User: A tryptophan on one of its strands marks this site on the CRISPR-associated endoribonuclease Cas2, from the PVC group. I have the target and an 81-residue helical minibinder.

Target: MRRCYLVCYDIRDPKRLRRVHKVLKGYGEAWQLSVFFCVLQDIDRVRLQSELEEQMNLSEDQAVILDLGASEQEARKAATVIGHSLPEQYGGVVVV

Starting binder: MISDEEIERMVDELLERAALKLAKVLPWFARVFSANGGSVEGLRRLARSPSSEEDRRVAKVYNTLRGTFRRQAERERREAS

Folding the sequences together gives this model.
């Protein structure tokens, strides 16, 4: 199941910033400067974290990966697969 | 020369854009955002005094985004000559 992530970053060096941006372009969409939105399976989120750490100077750069939970679309899809007996509403609530 | 007031305005505009996008994809964020007036000011007040776990989750997102946008705006101010 894929989850939504917001990646917020602060990279002090322009060359590292370009490399971090290039990594993130492979995983999600730039919403605005310093913010990417990604929909990822767990293995890809782990890979993204590793790749970001490879490009960053961990003593002066920062990145926060916020786990925003399952997307509404993925939550509805998961609920459909698991149960034909879901109560009445597919939006917002999924029992897995 | 970018004033403190202009920095705040820039940050608030970025926060509003991000909040609107989040509300379109995350029902829990949308619920809390709407319950707080559908505004950045409402989220700011929530972040000062969150009461539920869902409120604290939204406050964490708000605080992270605000910090990110504030640092970017301050960097731009320093680099402007």
């Amino acid at each position: 199941m894929r989850r939504c992530y917001l990646v917020c970053y602060d990279i002090r060096d322009p060359k590292r910033l370009r490399r971090v941006h290039k990594v993130l372009k492979g995983y999600g969409e730039a919403w605005q400067l310093s913010v990417f939105f990604c929909v990822l399976q767990d293995i890809d989120r782990v890979r993204l974290q590793s790749e970001l750490e490879e490009q960053m100077n961990l003593s002066e750069d920062q990145a926060v990966i916020l786990d925003l939970g399952a997307s509404e679309q993925e939550a509805r899809k998961a609920a459909t697969v698991i149960g034909h007996s879901l109560p009445e509403q597919y939006g917002g609530v999924v029992v897995v | 020369m970018i004033s403190d007031e202009e920095i705040e305005r820039m940050v608030d505009e970025l926060l509003e854009r991000a909040a609107l996008k989040l509300a379109k994809v995350l029902p829990w964020f949308a619920r809390v955002f709407s319950a707080n007036g559908g505004s950045v000011e409402g989220l700011r007040r929530l972040a000062r005094s969150p009461s539920s776990e869902e409120d604290r989750r939204v406050a964490k997102v708000y605080n992270t985004l605000r910090g990110t946008f504030r640092r970017q705006a301050e960097r731009e101010r320093r680099e402007a000559s």

How do they meet?

Expert: The binder's first helix lies against the target's Trp31 and Gln32. Its fourth helix crosses the target's strands at Leu6, Cys8, Val35 and Leu66 and reaches Asp10. Every structure and binding effect here is computed, not measured. Each candidate is compared with the template, the best design so far.

User: What does the binder substitution P27L do?

Expert: It is predicted to weaken binding greatly, and no reliable pose emerges. The binder's Pro27 has no steady target contact, so contacts don't explain this. Proline may help shape the start of the second helix.

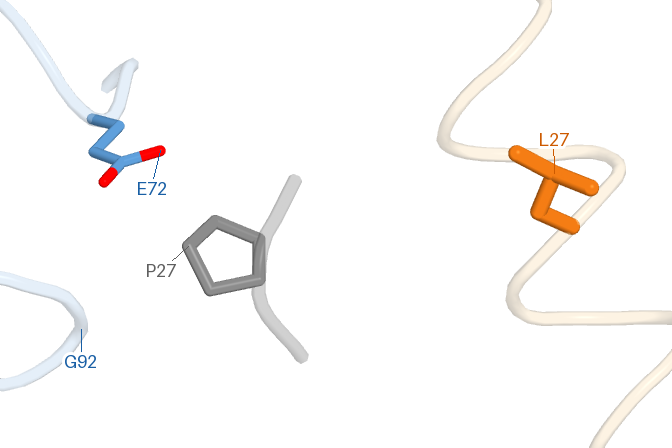
P27L near the target's Glu72 and Gly92, with the old side chain gray, the new one orange and target residues blue. Only one of the repeated predictions is pictured each time, with dashes for its possible hydrogen bonds; the text goes by what most predictions agree on, which may be fewer bonds.

User: And R71F with R75M, in the fourth helix?

Expert: That candidate comes out far behind in the prediction. Both arginines form salt bridges with the target's Asp10. Phe71 merely rests against the target's Asp10 and Arg12, and Met75 makes no lasting contact. Leaving the acid without a positive partner is a plausible cost.

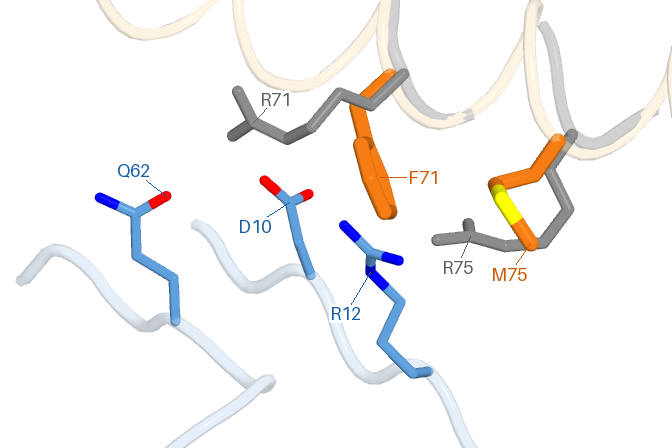
R71F and R75M with the target's Asp10, Arg12 and Gln62.

User: What about L65N with R71K?

Expert: The pair is predicted to impair binding severely. In the template, the binder's Leu65 sits on the target's Leu6 and Val35, while Arg71 pairs with Asp10. The candidate has no dependable pose. Polar asparagine probably suits that greasy patch poorly, though two things change at once.

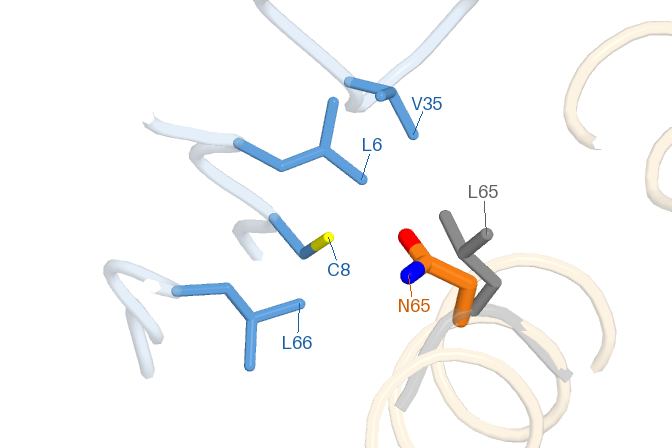
L65N among the target's Leu6, Cys8, Val35 and Leu66.

User: E16R and K21L, in the first helix?

Expert: This candidate is predicted to bind much worse, with its placement uncertain. The binder's Glu16 has no steady contact, but its Lys21 lies along the target's Trp31 and hydrogen-bonds to that residue's backbone. A leucine side chain cannot make that bond, which may account for the loss.

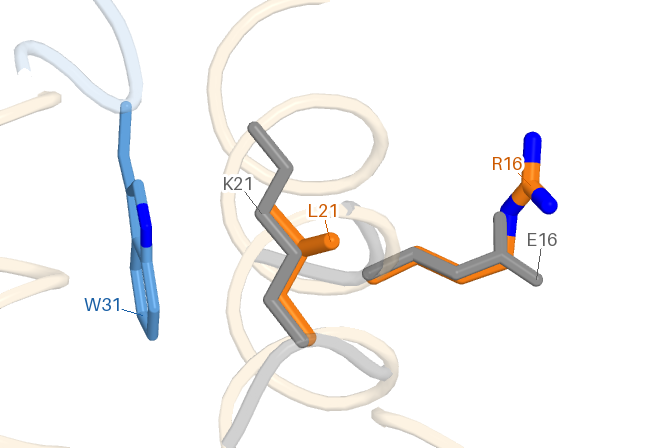
E16R and K21L with the target's Trp31.

User: How do L14I and L22I fare?

Expert: They come out far behind in the prediction. The binder's Ile14 still touches the target's Gln32 but lacks the backbone hydrogen bond Leu14 makes there. Its Ile22 keeps the contact with Trp31 and adds Leu6, and its Val25 gains Trp31. The lost bond may matter, as may isoleucine's lower preference for helices.

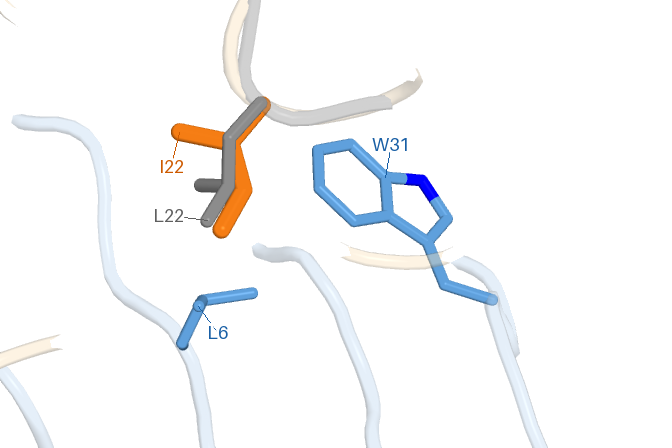
L22I with the target's Leu6 and Trp31.

User: Suppose we take K21Y with L26W.

Expert: Together they are predicted to weaken binding sharply, and the pose is unresolved. The template's Lys21 holds the target's Trp31, and its loop residue Leu26 nestles against Cys4 and Leu68. Two large rings may crowd the interface, but their effects can't be separated.

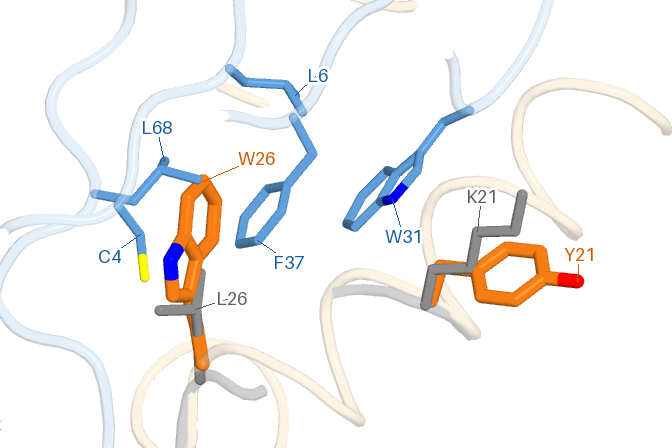
K21Y and L26W with the target's Cys4, Leu6, Trp31, Phe37 and Leu68.

User: And K21R with L22E?

Expert: The candidate is predicted to bind far worse. Both original residues touch the target's Trp31. Now the binder docks differently, with Arg21 forming a salt bridge to the target's Glu53 and Glu22 to its Arg45. Those pairs apparently cannot make up for the original packing.

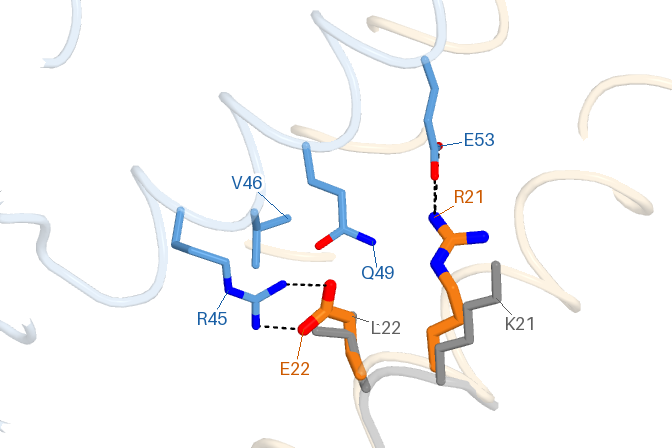
K21R and L22E with the target's Arg45, Val46, Gln49 and Glu53.

User: What does R71K do alone?

Expert: Predicted binding is about unchanged, so the template stays. The binder's Lys71 trades the salt bridge with the target's Asp10 for simple contact with it and a hydrogen bond to Gln62. This tolerance points to L65N as the likely problem in the earlier pair.

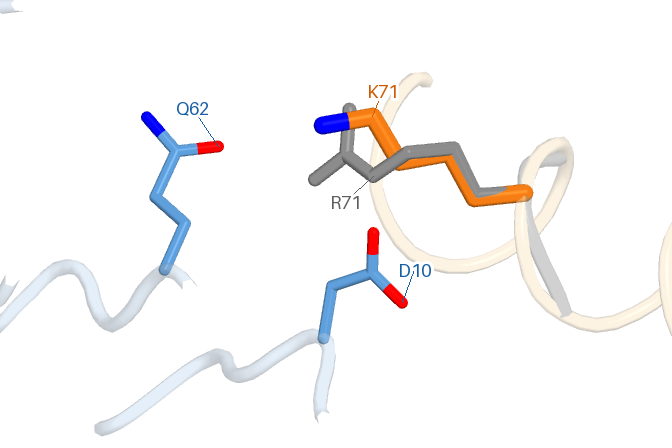
R71K with the target's Asp10 and Gln62.

User: And K21A alone?

Expert: It is predicted to impair binding heavily, leaving no trustworthy pose. Alanine is too short to lie along the target's Trp31 or bond to its backbone as lysine does. This isolates the binder's Lys21 as important.

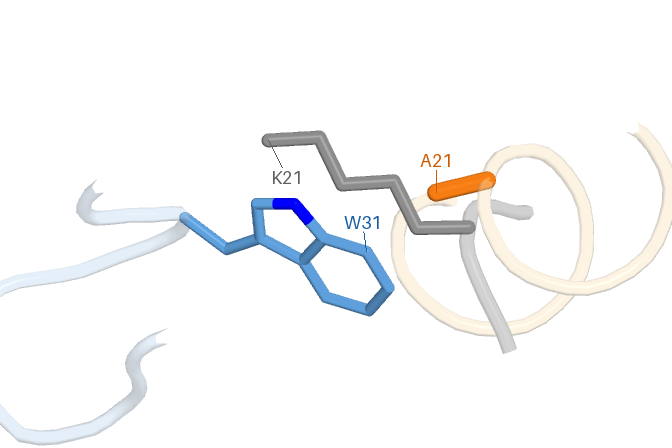
K21A beside the target's Trp31.

User: What happens with K21Y and R57M?

Expert: That candidate comes out behind in the prediction. The binder's Tyr21 touches the target's Trp31 without the hydrogen bond. Its Arg57 sits near the target's like-charged Arg3 but bonds to the Leu68 backbone, whereas Met57 only grazes Asp67 and Leu68. The pose shifts, gaining some contacts along the first helix while the fourth loses the target's Val35 and Val64.

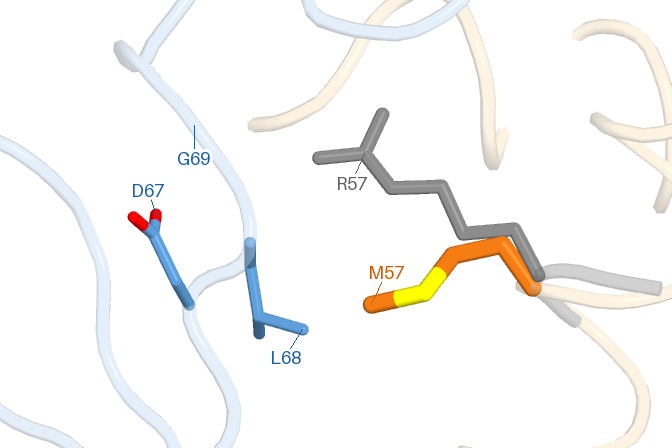
R57M with the target's Asp67, Leu68 and Gly69.

User: And K21Y with F69L?

Expert: These are predicted to weaken binding greatly, and no convincing pose is found. Besides removing the binder's Lys21, they shrink its Phe69, which covers the target's Gln32 and Val35. Losing the lysine could be enough, so the phenylalanine's share is unclear.

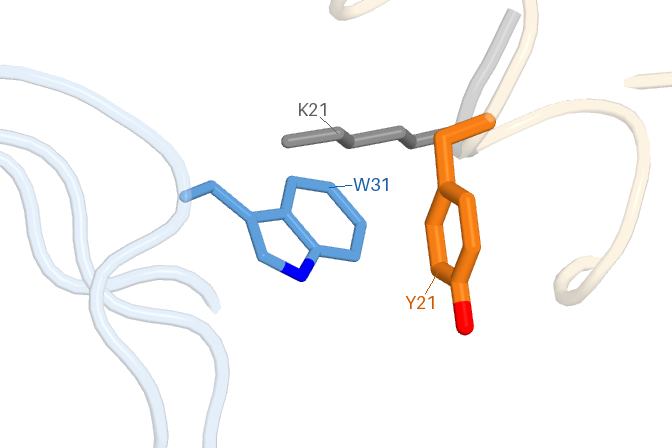
K21Y beside the target's Trp31.

User: What about L26V, in the loop?

Expert: It is predicted to improve binding, and this candidate becomes the template. The binder's Val26 gives up the target's Cys4 but keeps Leu68. Meanwhile its Leu22 gains the target's Leu6, and its Val25 gains Trp31. The smaller side chain may let the first helix settle more snugly.

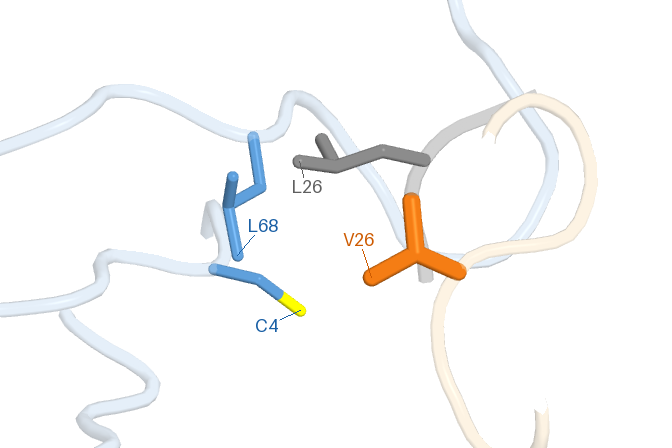
L26V with the target's Cys4 and Leu68.

User: How does W28E fare?

Expert: It is predicted to bind worse. The binder's Trp28 rests on the target's Leu68 and hydrogen-bonds to its backbone, while glutamate holds no steady contact. A new contact between the binder's Pro27 and the target's Glu72 apparently doesn't compensate.

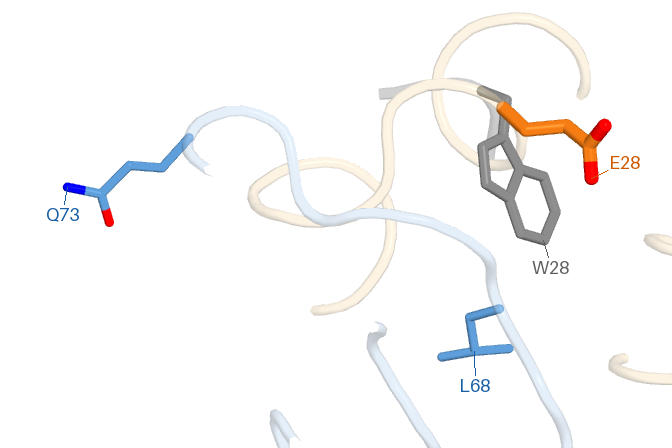
W28E with the target's Leu68 and Gln73.

User: And A18L with K21I?

Expert: The pair comes out far behind in the prediction, and the binder adopts another pose. Its Ala18 only brushes the target's Trp31, and Leu18 only brushes Val35. Unlike Lys21, Ile21 lies away from Trp31, on the target's Ala78, Ala79 and Ile82. This again fits the lysine helping to position the helix.

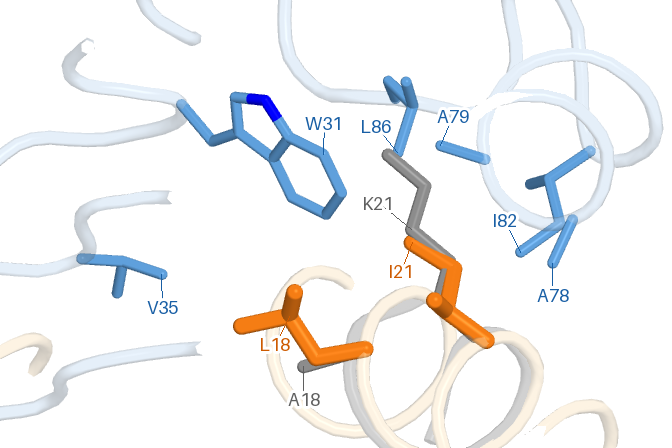
A18L and K21I with the target's Trp31, Val35, Ala78, Ala79 and Ile82.

User: What does E53A do, in the binder's fourth helix?

Expert: It comes out level in the prediction and is not carried forward. The binder's Glu53 scarcely reaches the target's Lys77, and alanine makes no steady contact, so little seems at stake.

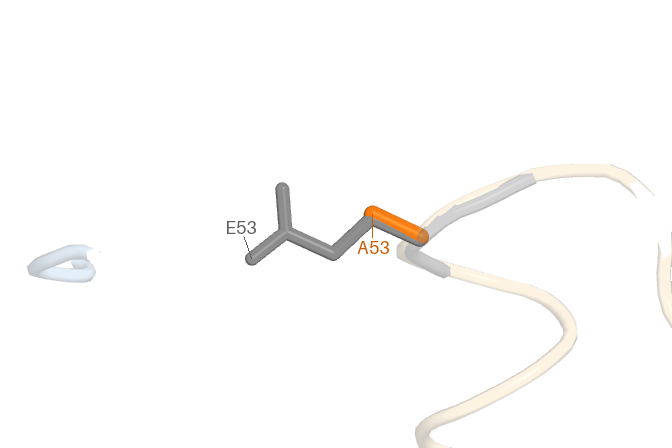
E53A, with no target residue close enough to be drawn.

User: And T64V with T68I?

Expert: They are predicted to strengthen binding, and both join the template. Both threonines touch the target's Cys8. The binder's new Val64 leaves it but retains the target's Val64 and Leu66, while Ile68 moves to the target's Tyr9. The binder's Leu65 trades Val35 for Cys8, and its Phe69 leaves Gln32. Its Ala18 gains a backbone hydrogen bond to the target's Gln32, and its Gln72 bonds to the Tyr9 backbone. Replacing hydroxyls with nonpolar groups plausibly suits this hydrophobic surface, though neither substitution can be credited alone.

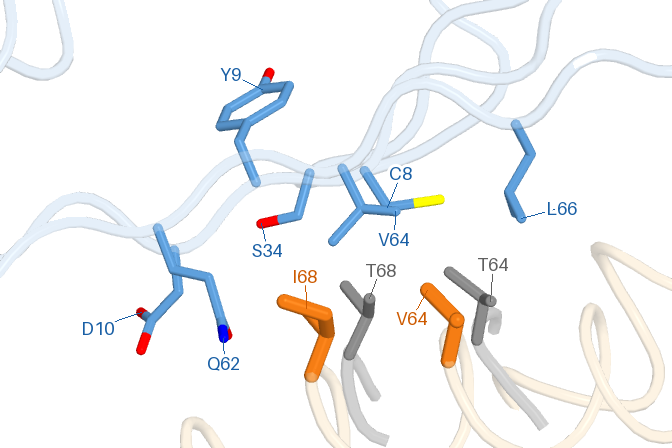
T64V and T68I with the target's Cys8, Tyr9, Val64 and Leu66.

User: What about R57Y with K60R?

Expert: That candidate is predicted to bind much worse, and the pose shifts. The binder's Tyr57 touches the target's Val94, where arginine sits near Arg3. Its Lys60 skims the target's Leu66, and Arg60 has no lasting contact. A like-charge pairing disappears, so the contacts don't readily explain the loss.

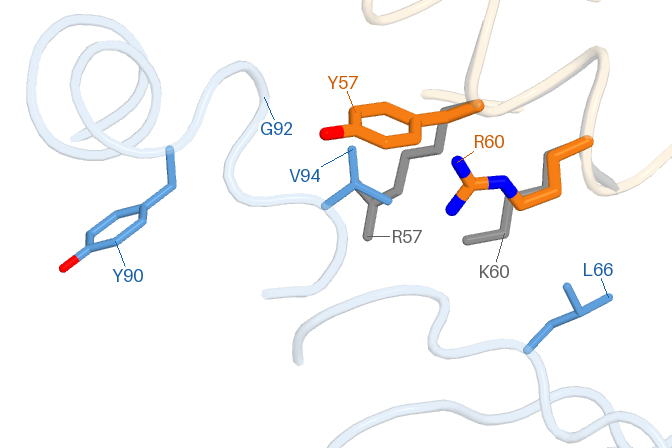
R57Y and K60R with the target's Leu66, Tyr90, Gly92 and Val94.

User: Which design is best overall?

Expert: The one carrying L26V, T64V and T68I. It is predicted to bind far better than the start, with a confidently modelled interface.

Final binder: MISDEEIERMVDELLERAALKLAKVVPWFARVFSANGGSVEGLRRLARSPSSEEDRRVAKVYNVLRGIFRRQAERERREAS

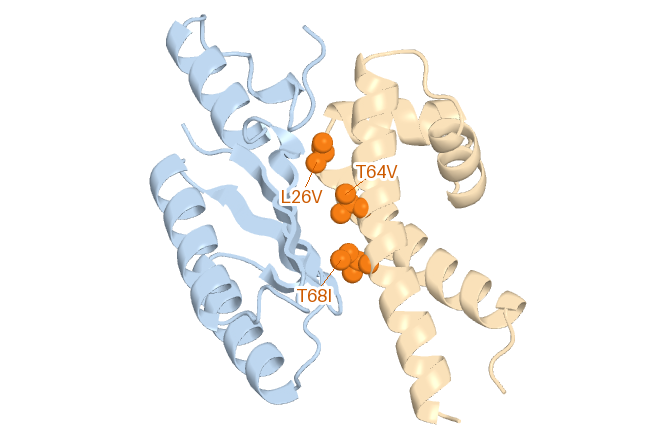
The final complex, with the target pale blue, the binder pale orange and side chains that differ from the start as orange spheres.

User: So what does this target want from a binder?

Expert: The predictions favor lysine at binder position 21, lying along the target's Trp31 and bonding to its backbone. Every candidate without it falls behind, though only alanine is tried alone. They favor keeping the binder's Leu14 and Leu22 nearby, and a compact valine at 26 with tryptophan at 28 against the target's Leu68.

On the binder's fourth helix, they favor nonpolar Val64, Leu65 and Ile68 over the target's strands, with Phe69 on the target's Val35. Positive side chains at 71 and 75 suit the region around the target's Asp10 and Gln62, and lysine serves about as well as arginine at 71.

They argue against putting polar or acidic residues on the hydrophobic patches, removing both positive charges near the target's Asp10, or swapping the binder's Pro27 for leucine. Replacing the binder's Arg57 also looks risky despite its like-charged neighbor, although it is only ever changed alongside another residue.